User: The target is the cytochrome c biogenesis ATP-binding export protein CcmA: MLEIRNVTCIRDERVLFERLNFTISDGELIQIEGQNGAGKTTLLRIIAGLGYADEGDIFWKNESIKQNREEFHSDLLFLGHHTGVKRELTAFENLAFYQSMHDNYNEAAIWDALARVGLAGREDVAAGQLSAGQQRRVALARLWLSNHKLWILDEPLTAIDKQGVKVLEKLFMDHAKQGGIVLLTTHQDLFIDSNELKKIRLGE

The starting minibinder is: NRESLRELKKFLEEMMERVKNSALRVYLFEMIDEIEYMIEEGEDSEREIKEFVKFVEDMLDDFGADDLLKEIRKFLEEKLR

Predicted starting complex, target first:
């Protein structure tokens, strides 16, 4: 269970949001909505423990994330606006680097994840030689490698075609069905024919 | 300015390579990614950089990384004026 309690954010003397309160339960898919500039990215960063809130706290499993950063991090996958892809490393090496930071290296899993995002045959190409969309797919491959319960995803569908969106929808749904949490922003319409996606709107 | 952000990025990259605590390494990795975002969006004012550095200092303090805290404070005094 993730709890946002009395969170206020002020940037450049503007109140982006004030006294936000909501709870996200296991198995929920949540979209943060709002106009550009309403603070969606900033809110995701605060919830992920990567940004500063002027008031309030974030609680994970009933503990403030400030008091238990290591446990929170072990449960969290954050996919930010940028891919975090190192241009001098190959697609495979990027994922191996990320896995080694989490003490979770599995070569076969890396090959499978790259195939699932459409990079089979390009695993040994330096990331700087890949297109922007291909670099994004390297970052998205992390989702298939994840044992993290909480996924916080900032615009994960940027530059993804319609078929790729359907693949990710299934992945998000499968994660939620296993008791995981998906919290995301997107400009794309997700789960149009379903009520599985709950929405929280900023800027009202 | 962007030059200060690039120096900060390099500083954090070098710090991350020396850190053994896996959770701290991942936080540093995400902070480096945030700097790249700030550069691309033009969020490079002295105020924004100082707020970011303060956040990194608070994180290092939570991990008890006193030597690294001294390093980043020296960086702030020398590079960010």
């Amino acid at each position: 269970m993730l709890e946002i309690r009395n969170v206020t954010c002020i940037r450049d003397e503007r109140v982006l949001f004030e006294r936000l309160n909501f709870t996200i339960s296991d198995g929920e898919l949540i979209q943060i909505e709002g106009q550009n500039g309403a603070g969606k990215t900033t809110l995701l960063r605060i919830i992920a423990g990567l940004g500063y809130a002027d008031e309030g706290d974030i609680f994970w499993k009933n503990e403030s994330i400030k008091q238990n950063r290591e446990e929170f991090h072990s449960d969290l996958l954050f996919l930010g606006h940028h891919t975090g892809v190192k241009r001098e490393l190959t697609a495979f090496e990027n994922l191996a680097f990320y896995q080694s930071m989490h003490d979770n290296y599995n070569e076969a899993a890396i090959w499978d994840a790259l195939a699932r995002v459409g990079l089979a045959g390009r695993e040994d190409v330096a990331a700087g030689q890949l297109s922007a969309g291909q670099q994004r797919r390297v970052a998205l491959a992390r989702l298939w490698l994840s044992n993290h319960k909480l996924w916080i995803l900032d615009e994960p569908l940027t530059a993804i075609d319609k078929q790729g969106v359907k693949v990710l929808e299934k992945l998000f749904m499968d994660h939620a069905k296993q008791g995981g949490i998906v919290l995301l922003t997107t400009h794309q319409d997700l789960f149009i024919d379903s009520n599985e996606l709950k929405k929280i709107r900023l800027g009202e | 300015n962007r030059e200060s952000l690039r120096e900060l990025k390099k500083f954090l990259e070098e710090m991350m390579e020396r850190v053994k605590n896996s959770a701290l390494r991942v936080y540093l990795f995400e902070m480096i990614d945030e700097i790249e975002y700030m550069i691309e969006e033009g969020e490079d004012s002295e105020r924004e950089i100082k707020e970011f550095v303060k956040f990194v200092e608070d994180m290092l303090d939570d991990f008890g990384a006193d030597d690294l805290l001294k390093e980043i404070r020296k960086f702030l005094e020398e590079k960010l004026r």

Where do they meet?

Advisor: The binder's second helix lies across target R45, L50, H73, H81, H82, G84, F97, M101 and H102, while its third helix reaches target L50, R69 and E70. All structures and affinity changes here are computed predictions, not laboratory measurements.

User: The first round replaces binder K54, which has no lasting target contact. What does K54Q do?

Advisor: Affinity is expected to stay about the same. Q54 also stays clear of the target, so the charge here seems unimportant in this pose.

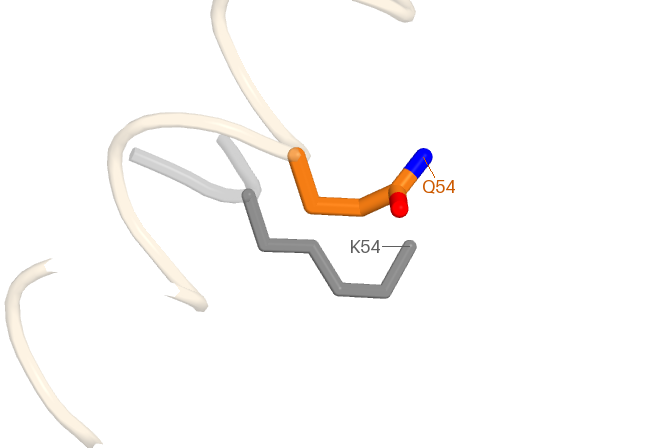
K54Q, with no target residue near enough to draw; close-ups show old side chains in gray, new ones in orange and target residues in blue. Throughout, dashed lines are the polar contacts of just the one model drawn; the description keeps to bonds found in a majority of the models.

User: Binder E36 rests against target H82. What about E36N?

Advisor: No real change in affinity is expected. The shorter asparagine loses touch with H82, suggesting that this contact is dispensable.

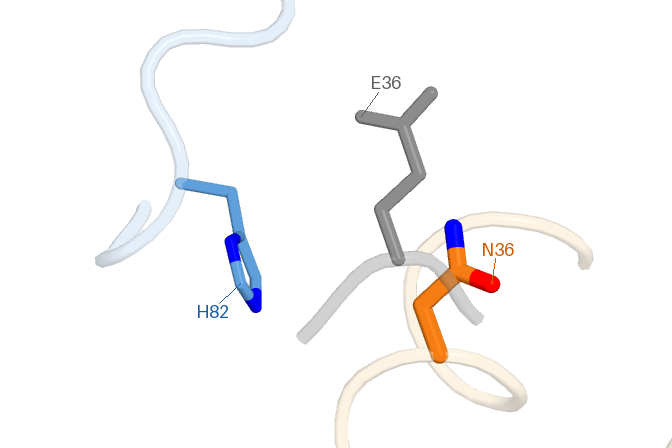
E36N beside target H82.

User: Next is Y27D+E30D+E41L. Binder Y27 lies against target L50, R69 and H73, E30 touches target L50 and pairs with R142, and E41 grazes target H81.

Advisor: This is expected to reduce affinity, and the model cannot place the binder reliably. Putting a small, charged aspartate beside target L50 in place of a ring is a plausible cause, as is shortening the acid that reaches R142, but the replacements cannot be judged separately.

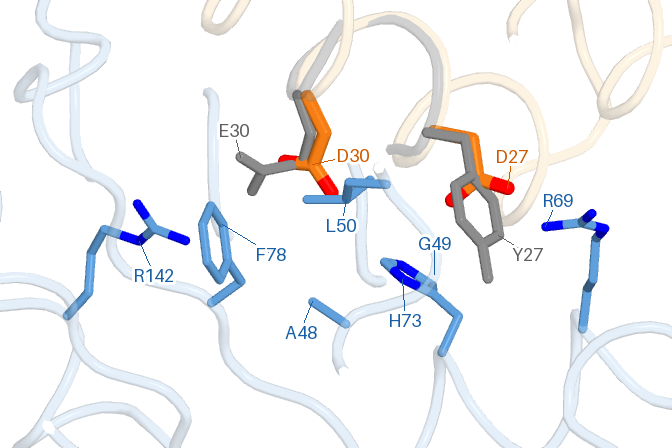
Y27D and E30D laid onto the parent's pose, near target L50, R69, H73 and R142.

User: And A23T+Y27F+F52I? Binder A23 touches target E70, Y27 meets target L50, R69 and H73, and F52 has no persistent target contact.

Advisor: The combination is expected to enhance affinity and becomes the parent sequence, the best so far and the basis for further replacements. T23 meets target H73 and S74, F27 keeps L50 and H73, and I52 stays off the interface. Binder S22 and R25 also gain contact with target H102 and M101, respectively. The helix may seat better, though no single replacement can take the credit.

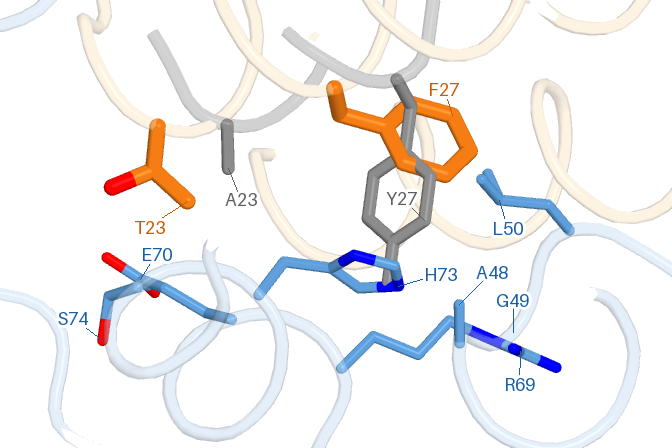
Y27F and A23T near target L50, R69, E70, H73 and S74.

User: What about F29K+E36Q+Y37F? Binder F29 sits against target G84, F97 and M101, E36 against H82, and Y37 against T41, R45 and H81.

Advisor: These are expected to reduce affinity sharply, and no dependable pose emerges. My main suspect is the lysine, which would bring a charge into a largely nonpolar patch, but the other replacements may contribute.

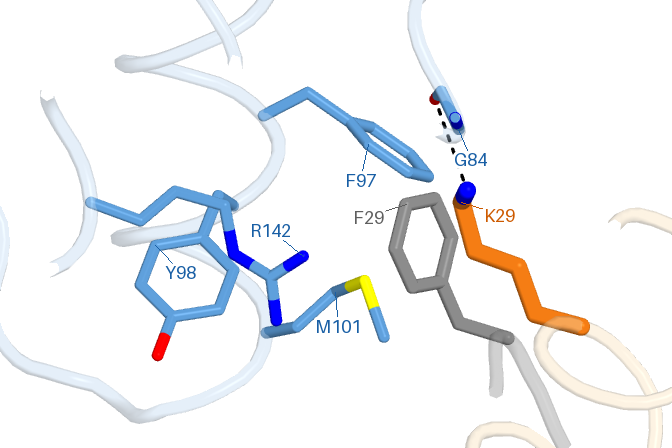
F29K among target G84, F97, Y98, M101 and R142.

User: Binder R25 touches target M101, hydrogen-bonds to the backbone of S100 and M101, and forms a salt bridge with D103. How does R25Y fare?

Advisor: It is expected to reduce affinity. Y25 hydrogen-bonds to target K86 and lies against F97 and M101, while binder F29 loses those last two partners. The tyrosine probably competes with F29 for the patch, besides giving up arginine's polar bonds.

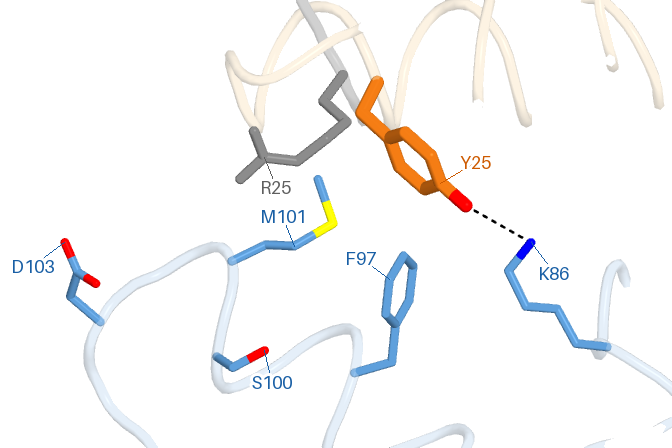
R25Y near target K86, F97, M101 and D103.

User: Now E34K+E43G+R47K. Binder E34 and E43 form salt bridges with target R45, while R47 touches target Y52 and pairs with D54.

Advisor: Expected affinity is essentially unchanged, so the parent sequence stays. K34 only brushes target R45, G43 has no lasting contact, and K47 pairs with target D12. The original salt bridges appear expendable, though new contacts, including a hydrogen bond from binder D33 to target H82, may offset their loss.

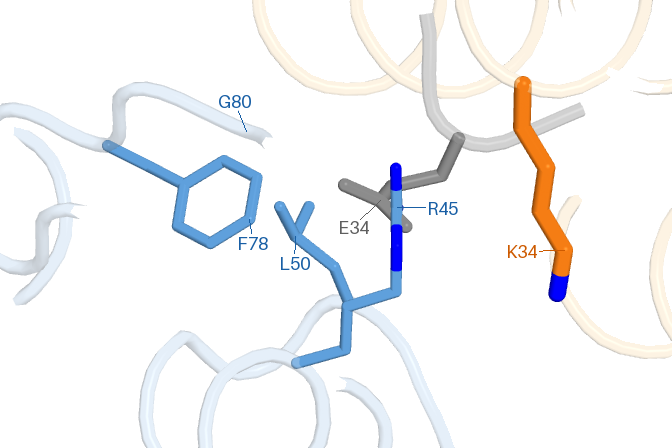
E34K near target R45, L50, F78 and G80.

User: What happens with F29Y, at the binder ring that meets target G84, F97 and M101?

Advisor: The added hydroxyl is expected to reduce affinity. Y29 retains F97 and M101 and hydrogen-bonds to the backbone of G84, while binder E36 loses target H82. The new bond may not repay the cost of taking a polar group out of water.

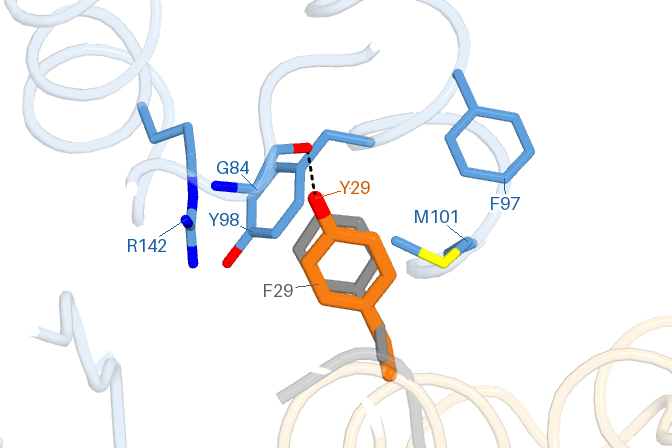
F29Y among target G84, F97, Y98, M101 and R142.

User: And E34Q, at the binder glutamate paired with target R45?

Advisor: Affinity is expected to hold level. Q34 still lies against R45, without the salt bridge. Together with the round containing E34K, this suggests that position 34 does not need a negative charge.

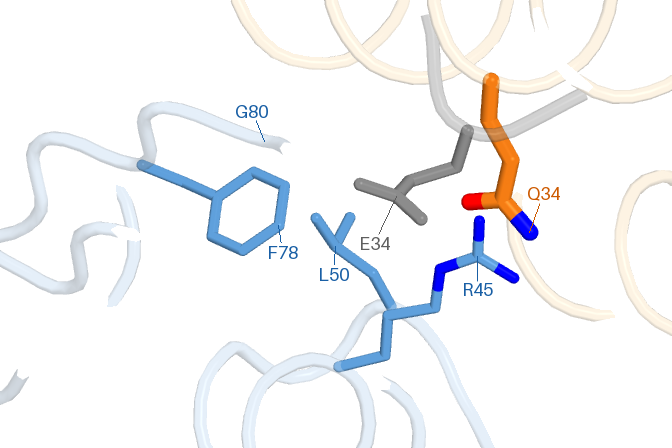
E34Q near target R45, L50, F78 and G80.

User: Binder E40 hydrogen-bonds to target H82. What does E40D do?

Advisor: It is expected to leave affinity much as it is. D40 keeps the hydrogen bond, so either length of acid seems to serve.

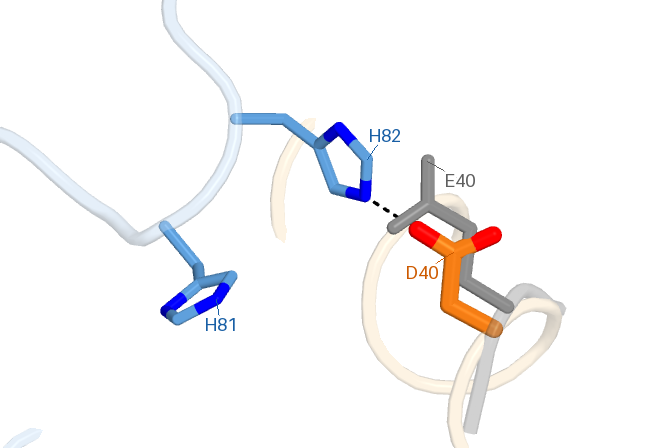
E40D beside target H81 and H82.

User: Binder M59 nestles against target R69 and H73. What about M59F?

Advisor: This replacement is expected to reduce affinity. F59 touches the same residues, but binder T23 loses target H73 and S74, and binder S22 loses target H102. The rigid ring may crowd the neighboring helix where a flexible methionine fits.

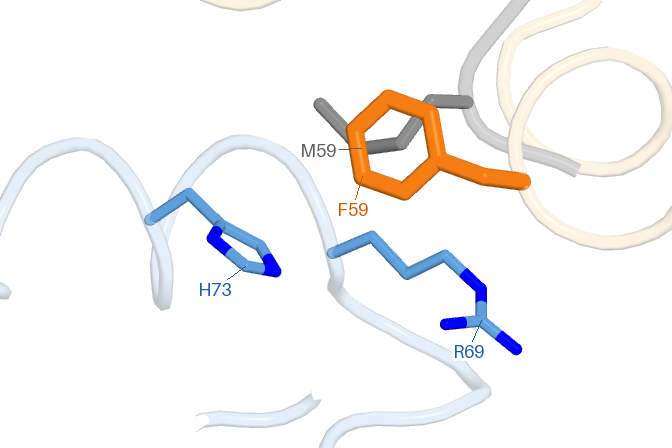
M59F beside target R69 and H73.

User: In the parent sequence, binder D62 touches target R69. How does D62E compare?

Advisor: It is expected to enhance affinity and is carried forward. E62 forms a salt bridge with R69, probably because the extra methylene brings the acid within easier reach. Binder N21 and D33 also gain hydrogen bonds to target E70 and H82, respectively, although some contacts fade elsewhere.

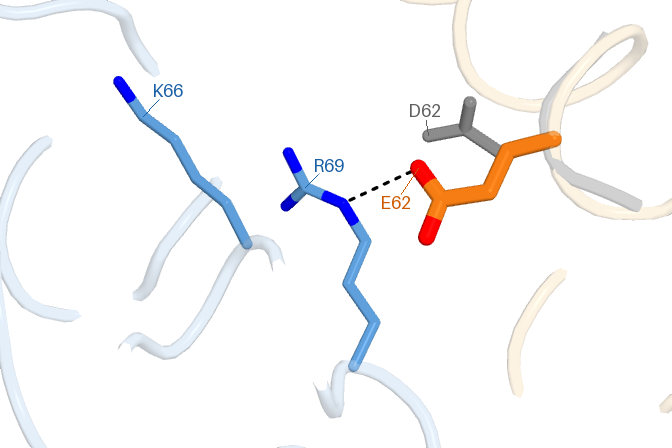
D62E near target K66 and R69, with the old binder laid onto the new pose.

User: Binder D33 now touches target H82 and G84, hydrogen-bonding to H82 and the G84 backbone. What does D33Y do?

Advisor: Tyrosine here is expected to reduce affinity. It still touches both residues but makes neither hydrogen bond. This loop of the target seems better served by a compact polar partner than by a bulky ring.

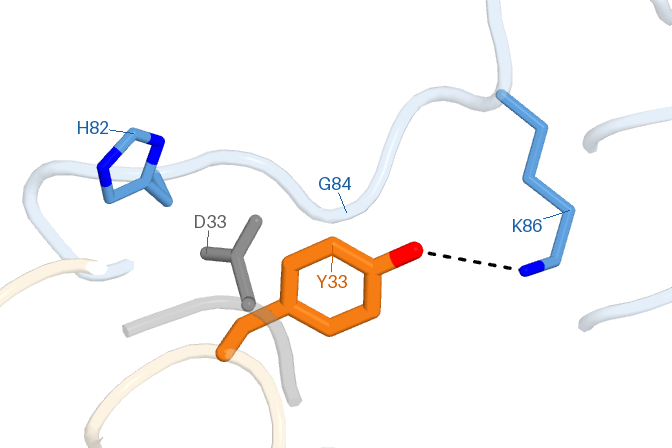
D33Y near target H82, G84 and K86.

User: Then N21F+D33T+Y37Q. Binder N21 hydrogen-bonds to target E70, D33 bonds to target H82 and G84, and Y37 leans on target H82.

Advisor: Together they are expected to reduce affinity greatly, and the pose shifts. F21 only skims target E70, T33 lies along target G84, V85 and K86, and Q37 has no stable contact. Losing the hydrogen bonds and the ring together may unseat the helix, but their separate effects are unknown.

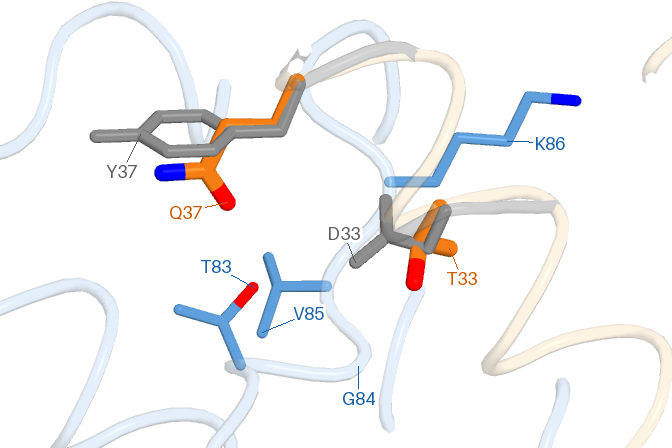
D33T and Y37Q near target T83, G84, V85 and K86, with the old binder laid onto the new pose.

User: Binder E36 has only glancing contact with target H82 and K86 in this parent. What about E36I?

Advisor: The expected effect is to reduce affinity. I36 settles against H82, while binder D33 loses its hydrogen bond to that histidine. Since asparagine is tolerated in an earlier parent, the trouble is more likely the branched, nonpolar side chain than the missing charge.

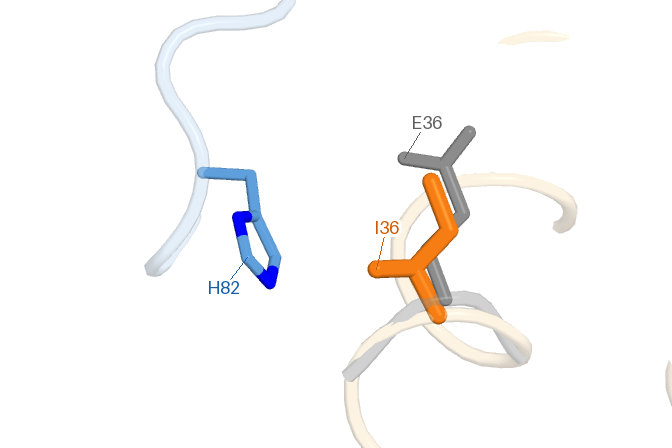
E36I beside target H82, with the old binder laid onto the new pose.

User: Binder F55 lies against target G49, L50 and Y52. How does F55A fare?

Advisor: It is expected to enhance affinity greatly and becomes the parent sequence. A55 touches only Y52, while binder E30 gains a hydrogen bond to the backbone of target F78, and binder S22 and E34 regain target H102 and R45, respectively. The large ring may have been propping the helices away from a better fit.

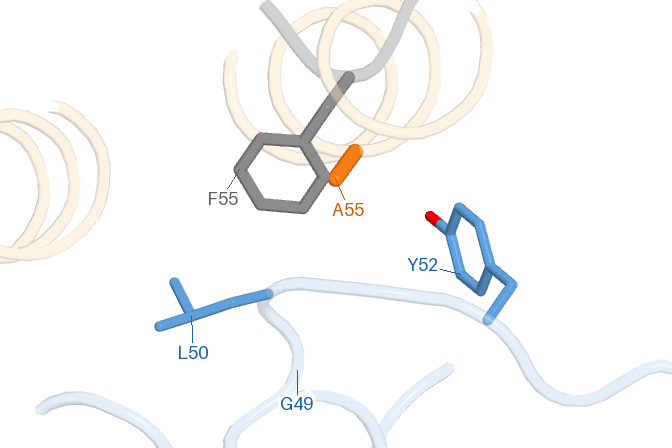
F55A near target G49, L50 and Y52.

User: Which design is best overall, and what does this target want?

Advisor: The best carries A23T+Y27F+F52I+F55A+D62E, with a confidently modelled interface and much higher predicted affinity than the start. Its sequence is: NRESLRELKKFLEEMMERVKNSTLRVFLFEMIDEIEYMIEEGEDSEREIKEIVKAVEDMLDEFGADDLLKEIRKFLEEKLR

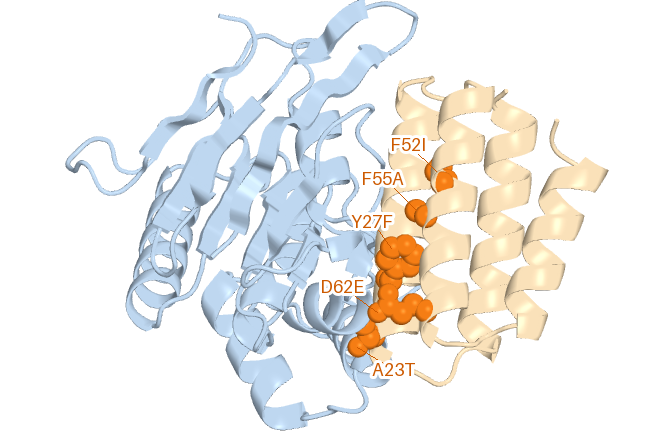
The final complex, with the target in pale blue, the binder in pale orange and side chains that differ from the start as orange spheres.

On the binder's second helix, the predictions favor phenylalanine at 29 against target F97, Y98 and M101, and arginine over tyrosine at 25. F27 and T23 suit the surface around target L50, H73 and S74, though their support comes from a combined replacement. The best design also keeps E30 by the target's F78 backbone, a compact D33 by G84, Y37 by H81 and an acid at 40 bonded to H82.

On the third helix, the predictions favor a small residue at 55 beside target Y52, flexible methionine at 59 against R69 and H73, and glutamate at 62 to reach R69. The charges at binder 34, 36 and 54 look optional in the parents where they are varied.

The predictions argue against tyrosine at binder 25, 29 or 33, isoleucine at 36, and phenylalanine at 55 or 59. Combinations that put a charge in place of the ring at 27 or 29 also fare poorly. Added bulk at this site is worth little if it displaces neighboring contacts.